# Side-chain changes in a minibinder against a peptidylprolyl isomerase

The target is a peptidylprolyl isomerase from Sutterellaceae.

Target sequence: MPELTINKDSLVTIRVRMSDLQGNLLEETPEEGVAYLHGHADIFPKIEAALEGLKKGDKASVRLEPEDAFGEFDPDAVFVTDVEKLGDPETIVPGLVFDHVPGEANDGRHYRVTDVADGKAVLDANHPLAGWGLAFDITVLNVEDTDGKEAVGMDDTVVPSFLGFADKIIDEGDDEDDASEESPEPVTRH

Starting binder sequence: QRIKLTLEIFIKQLEKLGDDEKASIIDLLITKFERNFGMGNASKEEKKEFKKAMREAVREIRRRR

This is the structural model for those sequences.
């Protein structure tokens, strides 16, 4: 029985462990992995390229520089403002997202409150991993051919935000379909 | 040189704070810039130098000459 290899329109299930370049684990998929549709920009392009032609049971290791992952860190995307300019101090907590910085021109980016201290808030439009080089260790758990049958039960393919290059600063933050209540990039280190 | 450019922008952010004596906000900014800038291509030594340069910039601004 010939094993299917990954190509365009393959429905691929992968287990992924993402680490920083010092080997510290940052994110990982569940044991059952996550599915994506190959060739449709569901995941970072260089990861997709590394998976091309692999089959069930194969492994890949991919390093991404910041420009291939969540972008370079932009220091001009960080602002400090008084909490009272954002709203009722009791409601201003880390995780809130604003569509502009008070007193600054609207640049179309979304600013997340990352810290609150001493009556001030830090607003940051960078992805939490902007500026980071990242290492991905990937195991292919399954490959299915959807050629001629694409989207059979697959219209809601859920890709974690840490794998998606198409993850943009959008109204709902990083992960619209899967974790609208959950932070898409838990910056849990240690 | 990205390190120099990032340091220049960090200094500009500190100058915008003016007479901010709130050490916790300054430490949060230092940590944010160090963490997000230095985790990519920077070596362990480069991260140490960047952190050191940031803290020296804070001390110079606070001297007010």
């Amino acid at each position: 029985m010939p094993e299917l290899t990954i190509n365009k329109d393959s429905l691929v299930t992968i287990r992924v462990r993402m680490s920083d370049l010092q080997g510290n684990l940052l994110e990982e998929t569940p044991e059952e992995g996550v599915a994506y549709l190959h060739g449709h920009a569901d995941i970072f392009p260089k990861i997709e390229a590394a998976l091309e032609g692999l089959k069930k049971g194969d492994k890949a290791s991919v390093r991404l520089e910041p420009e291939d992952a969540f972008g370079e860190f932009d220091p001009d995307a960080v602002f400090v403002t008084d909490v009272e300019k954002l709203g009722d101090p009791e409601t201003i907590v880390p995780g809130l997202v604003f569509d502009h910085v008070p007193g600054e021109a609207n640049d179309g980016r979304h600013y997340r409150v990352t810290d609150v201290a001493d009556g001030k808030a830090v607003l940051d439009a960078n992805h939490p991993l902007a500026g980071w080089g990242l290492a991905f260790d990937i195991t292919v758990l399954n490959v299915e051919d959807t050629d001629g049958k694409e989207a059979v039960g697959m219209d809601d393919t859920v890709v974690p935000s840490f794998l998606g290059f198409a993850d943009k600063i959008i109204d709902e933050g990083d992960d619209e379909d899967d974790a609208s209540e959950e932070s898409p990039e838990p910056v849990t280190r240690h | 040189q990205r390190i120099k450019l990032t340091l220049e922008i960090f200094i500009k952010q500190l100058e915008k704070l003016g007479d901010d004596e709130k050490a916790s906000i300054i430490d949060l900014l230092i940590t944010k810039f160090e963490r997000n800038f230095g985790m990519g291509n920077a070596s362990k030594e480069e991260k140490k130098e960047f952190k050191k340069a940031m803290r020296e910039a804070v001390r110079e601004i606070r001297r007010r000459r």

All structures and effects described here are computed, not measured, and may not reflect real binding.

## The two helical faces

Leu29Glu alters the second helix of the starting binder, which has no reliable placement on the target and thus no assignable contacts. Against this baseline, the mutation lowers predicted affinity. The variant also lacks a settled placement, so contacts cannot explain the decline.

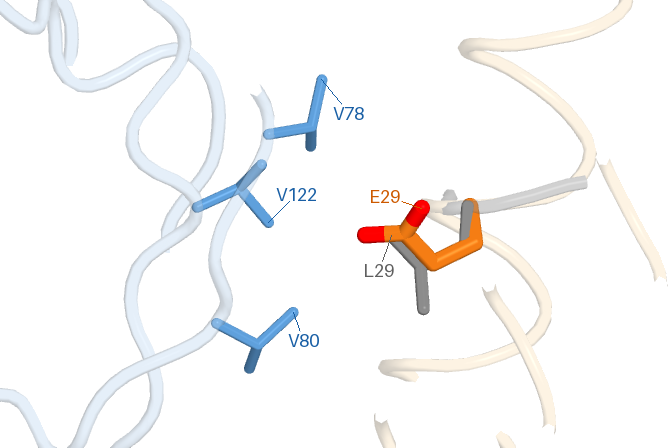
Leu29Glu near target Val78, Val80 and Val122, with the old side chain gray, the new one orange and target residues blue. The close-ups each come from a single predicted structure, whose polar contacts are dashed; only those that persist from model to model count as bonds in the text.

Thr6Trp changes the first helix of the same unplaced starting binder. Its predicted effect on binding is strongly favorable, and it becomes the best design so far. The binder now docks, with Trp6 against target Phe73 and Pro75. The broad indole probably anchors it by covering these nonpolar rings.

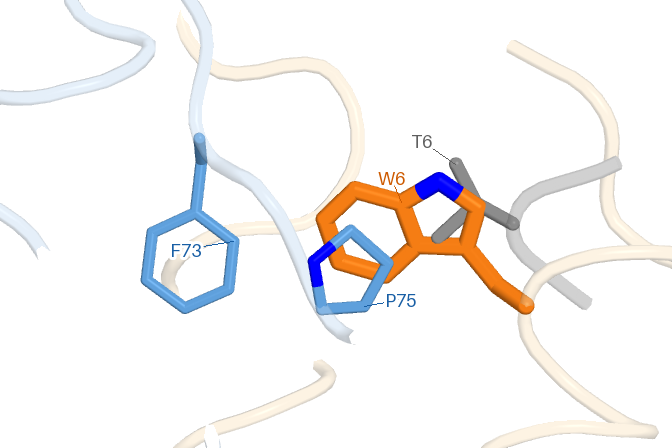
Thr6Trp with target Phe73 and Pro75.

Trp6Thr/Gln13Glu/Glu34Asp/Asn36Gly removes that indole. Binder Gln13 lies against target Phe79 and hydrogen-bonds to the Val80 backbone, while binder Asn36 meets target Phe73 and Glu34 has no lasting contact. The variant is predicted to bind more loosely than the best design so far. Glu13 keeps the glutamine's contacts, but Thr6 reaches only target Pro75 and Gly36 merely grazes Phe73. Reduced cover of Phe73 may contribute, although binder Phe33 now reaches it and no mutation can be singled out.

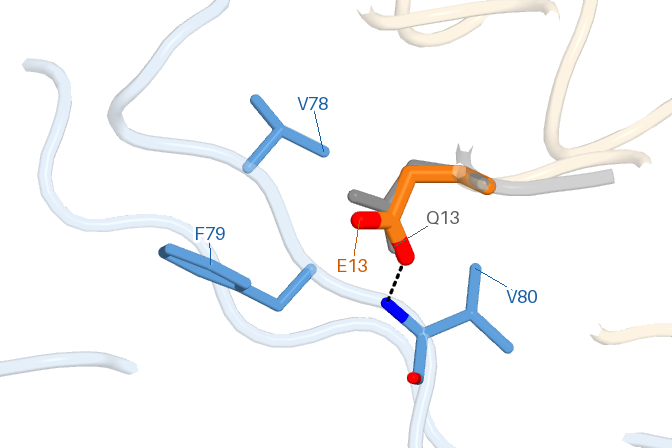
Gln13Glu with target Val78, Phe79 and Val80.

Lys12Ala/Ile25Leu/Leu29Ile/Phe33Leu spans both helices. Lys12 brushes target Asp76, Ile25 touches target Lys120 and bonds through its backbone to Asp118, Leu29 meets target Val80, and Phe33 covers target Pro75 and Val78. Modelled association is strongly disfavored relative to the best design so far. No dependable docking remains, which suggests that side-chain shape matters on this face as well as hydrophobicity.

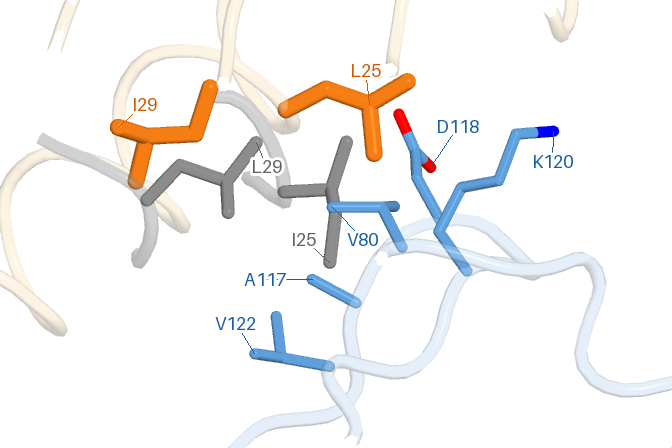
Ile25Leu and Leu29Ile with target Val80, Ala117, Asp118, Lys120 and Val122.

Leu17Glu/Lys22Leu/Phe33Tyr/Asn36Gly again changes Phe33 and Asn36, along with Leu17, which rests on target Val80 and Lys120, and Lys22, which adjoins target Asp118. Introducing these mutations is expected to lower binding sharply. The placement becomes uncertain. Putting a charge against the valine and removing one beside the aspartate are plausible costs, though neither is tested alone.

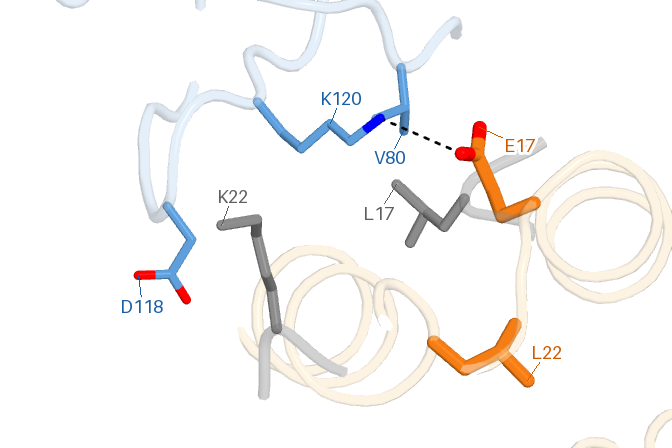
Leu17Glu and Lys22Leu with target Val80, Asp118 and Lys120.

Trp6Thr/Ile26Asn/Thr31Val/Phe33Tyr changes the two aromatic residues on target Pro75 and two residues without steady contacts. Compared with the best design so far, it produces looser predicted binding. Tyr33 keeps the phenylalanine's partners, adds target Phe73 and hydrogen-bonds to the Pro75 backbone. Thr6 again misses target Phe73, and binder Gln13 shifts its hydrogen bond from target Val80 to Val78. Losing the indole is a likely cost, although both Thr6 combinations still dock.

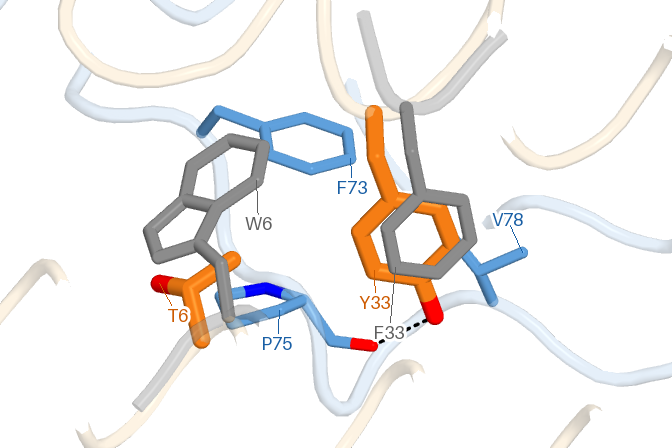
Phe33Tyr and Trp6Thr with target Phe73, Pro75 and Val78.

## The loop beyond the second helix

Gly40Thr adds a side chain at a loop position with no steady target contact. With the best design so far as the baseline, it greatly lowers predicted affinity. The binder loses its defined placement, for reasons the contacts do not reveal.

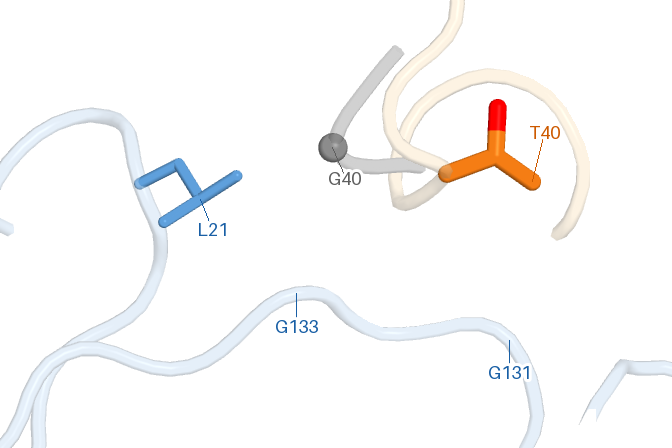
Gly40Thr near target Leu21, Gly131 and Gly133.

Asn41Phe replaces the neighboring residue, which also has no lasting target partner. Its computed effect on binding is strongly unfavorable. Docking is again unreliable, perhaps because a bulky nonpolar ring suits this loop less well than a small amide.

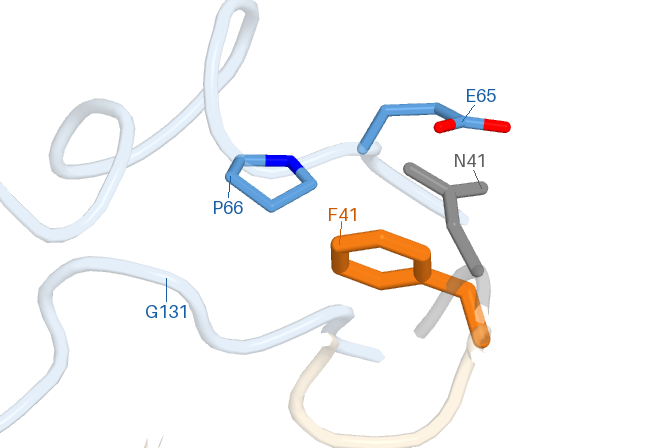
Asn41Phe near target Glu65, Pro66 and Gly131.

Gly40Gln puts a longer, polar side chain in place of the noncontacting glycine. This binder is predicted to be much looser than the best design so far, and it has no secure placement. The loop may rely on glycine's flexibility in this sequence context, but the contacts offer no evidence.

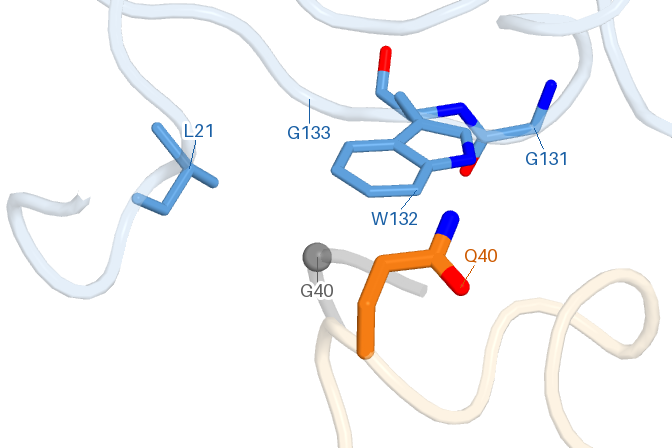
Gly40Gln laid onto the earlier design's pose, near target Leu21, Gly131, Trp132 and Gly133.

## Contacts with the target's strands and flanking loops

Lys32Arg changes a second-helix residue that lies along target Val78 and Val122, hydrogen-bonds to Thr114 and forms a salt bridge with Asp124. Predicted association is strongly disfavored relative to the best design so far. Reliable docking is lost despite the retained charge, so the site probably needs lysine's slender chain and compact tip.

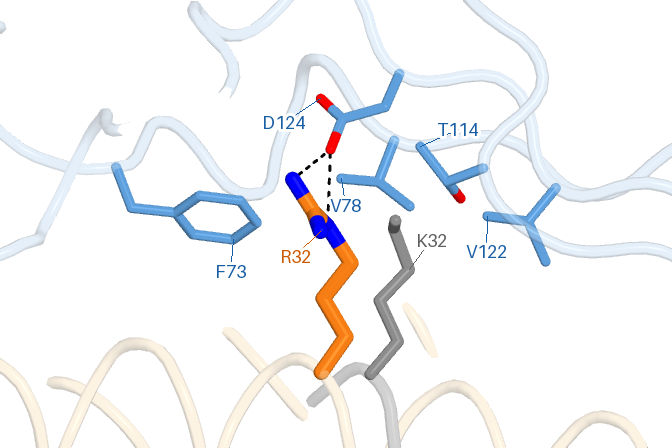
Lys32Arg with target Phe73, Val78, Thr114, Val122 and Asp124.

Lys16Leu replaces a first-helix residue that forms a salt bridge with target Glu104. Introducing it is expected to lower binding. Leu16 only grazes the glutamate, and the missing charge pair is the likely cause.

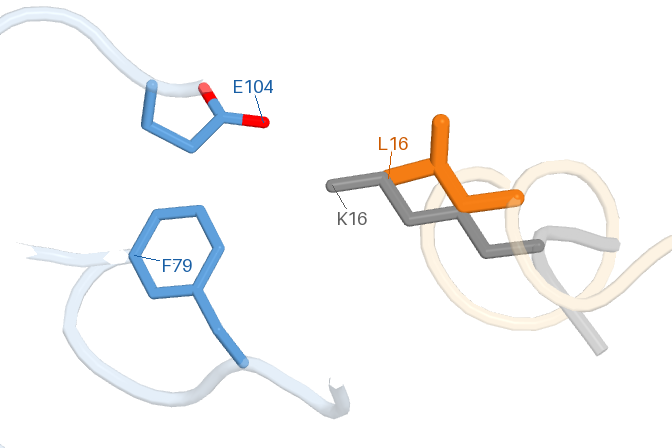
Lys16Leu with target Phe79 and Glu104.

Ile9Thr alters a first-helix residue resting on target Pro75 and Asp76. Compared with the best design so far, it produces far looser predicted binding. The placement is no longer dependable. Threonine is also branched, but it is smaller and more polar, and probably covers the proline poorly.

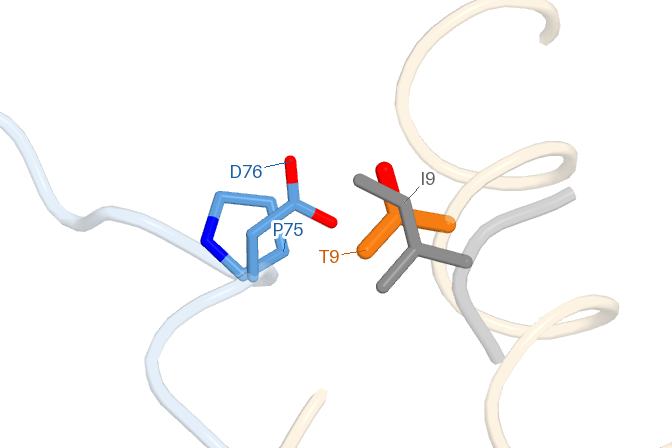
Ile9Thr with target Pro75 and Asp76.

Met39Arg changes the end of the second helix, where methionine touches target Gly131 and Trp132. Against the best design so far, it greatly lowers predicted affinity. Arg39 keeps only Trp132, while binder Gln13 moves its hydrogen bond from target Val80 to Val78 and binder Leu17 leaves target Lys120. A charge on this nonpolar patch may unsettle the wider interface.

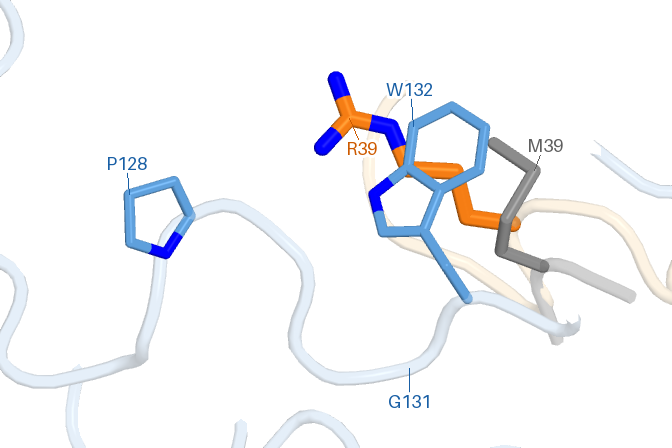
Met39Arg with target Pro128, Gly131 and Trp132.

Lys16Arg revisits the residue paired with target Glu104. Its predicted effect on binding is favorable, and it joins Trp6 in the best design so far. Arg16 retains the salt bridge and adds hydrogen bonds to the backbones of target Val80 and Pro102, although binder Leu29 loses touch with Val80. The guanidinium's extra donors probably account for the gain.

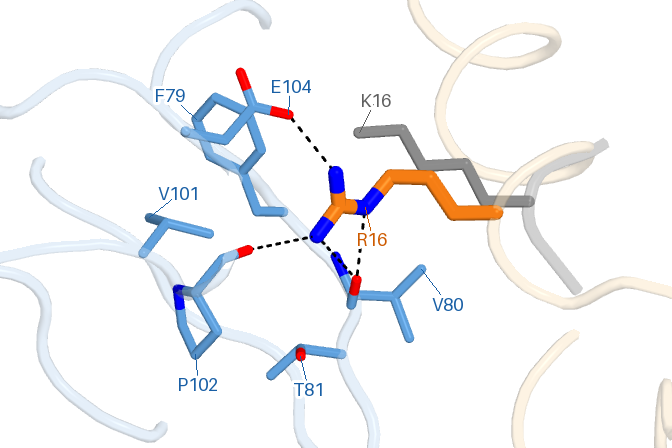
Lys16Arg with target Phe79, Val80, Thr81, Val101, Pro102 and Glu104.

Lys32His replaces the lysine that reaches across the target's valines to Thr114 and Asp124. This binder is predicted to be much looser than the best design so far. It lacks a trustworthy placement, presumably because the short, mostly neutral histidine reproduces neither lysine's reach nor its charge.

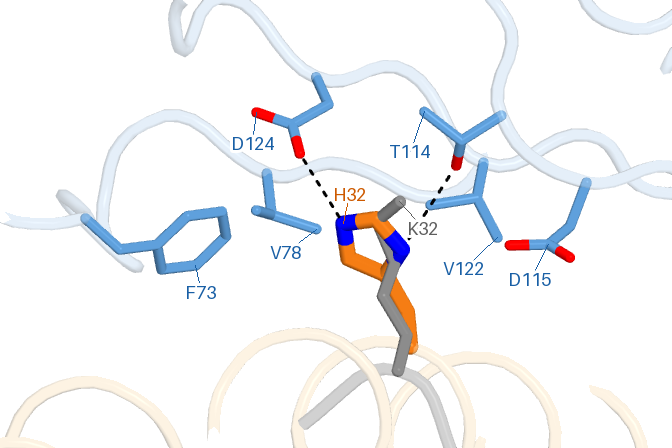
Lys32His with target Phe73, Val78, Thr114, Asp115, Val122 and Asp124.

Gln13Ala shortens a side chain that lies against target Val78 and Phe79 and hydrogen-bonds to the Val80 backbone. Modelled association is strongly disfavored relative to the best design so far. Docking becomes uncertain. Glutamate kept the main contacts earlier, so the position probably needs the length and polar tip that alanine lacks.

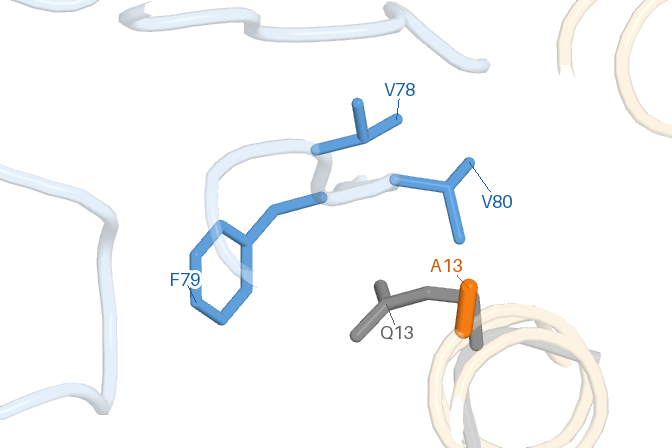
Gln13Ala laid onto the earlier design's pose, with target Val78, Phe79 and Val80.

Leu5Arg/Ile11Lys/Leu28Ala/Gly40Thr changes Leu28, which touches target Asp115, and three residues without steady contacts. Introducing these mutations is expected to raise binding, and all are kept. Arg5 forms salt bridges with target Asp74 and Asp76 and rests on Pro75, while binder Lys12 gives up a bridge to Asp76. Ala28 still meets target Asp115, binder Leu29 regains target Val80, and Lys11 and Thr40 make no lasting contact. Arg5's charge pairing is a plausible contributor, but it is not isolated. Thr40, harmful alone in the earlier design, is evidently tolerated here, and the contacts do not say why.

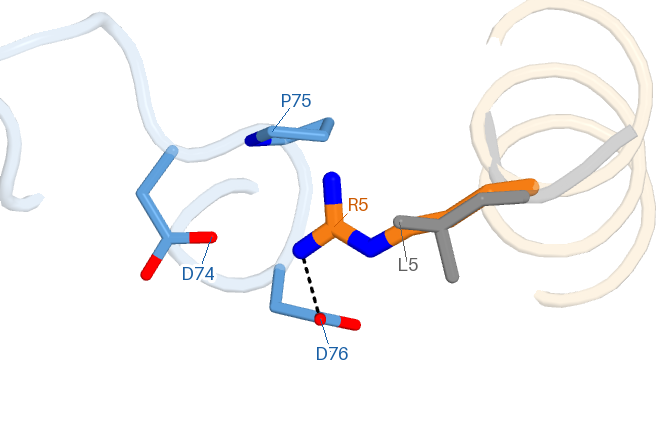
Leu5Arg with target Asp74, Pro75 and Asp76.

## The interface as a whole

The best design overall carries Leu5Arg/Thr6Trp/Ile11Lys/Lys16Arg/Leu28Ala/Gly40Thr. It has a confidently modelled interface and is predicted to bind far better than the starting binder.

Final binder sequence: QRIKRWLEIFKKQLERLGDDEKASIIDALITKFERNFGMTNASKEEKKEFKKAMREAVREIRRRR

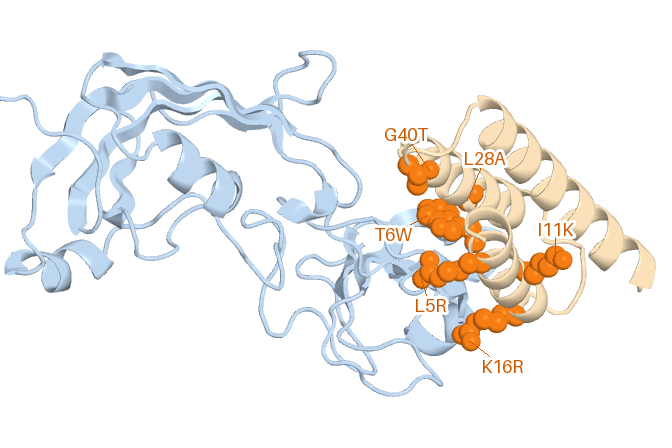
The final complex, with the target pale blue, the binder pale orange and side chains that differ from the start as orange spheres.

The predictions favor nonpolar cover of target Phe73, Pro75, Val78 and Val80, supplied by binder Trp6, Ile9, Leu17, Leu29 and Phe33. Binder Ile25 extends this surface toward target Val122, and Met39 suits target Trp132. Support for Leu17, Ile25, Leu29 and Phe33 rests mainly on their contacts and on combined mutations.

Around this core, the predictions favor a long polar side chain at binder position 13 to reach the target's Val80 backbone, and positive charges facing the target's acids. Arginine suits position 16 beside target Glu104 and probably position 5 beside target Asp74 and Asp76, whereas position 32, facing target Asp124, prefers lysine to arginine or histidine. They disfavor shrinking binder positions 6, 9 or 13, removing the charge at 16, and placing arginine at 39 or phenylalanine at 41. Replacing Gly40 is risky, with a predicted cost that appears to depend on the rest of the sequence.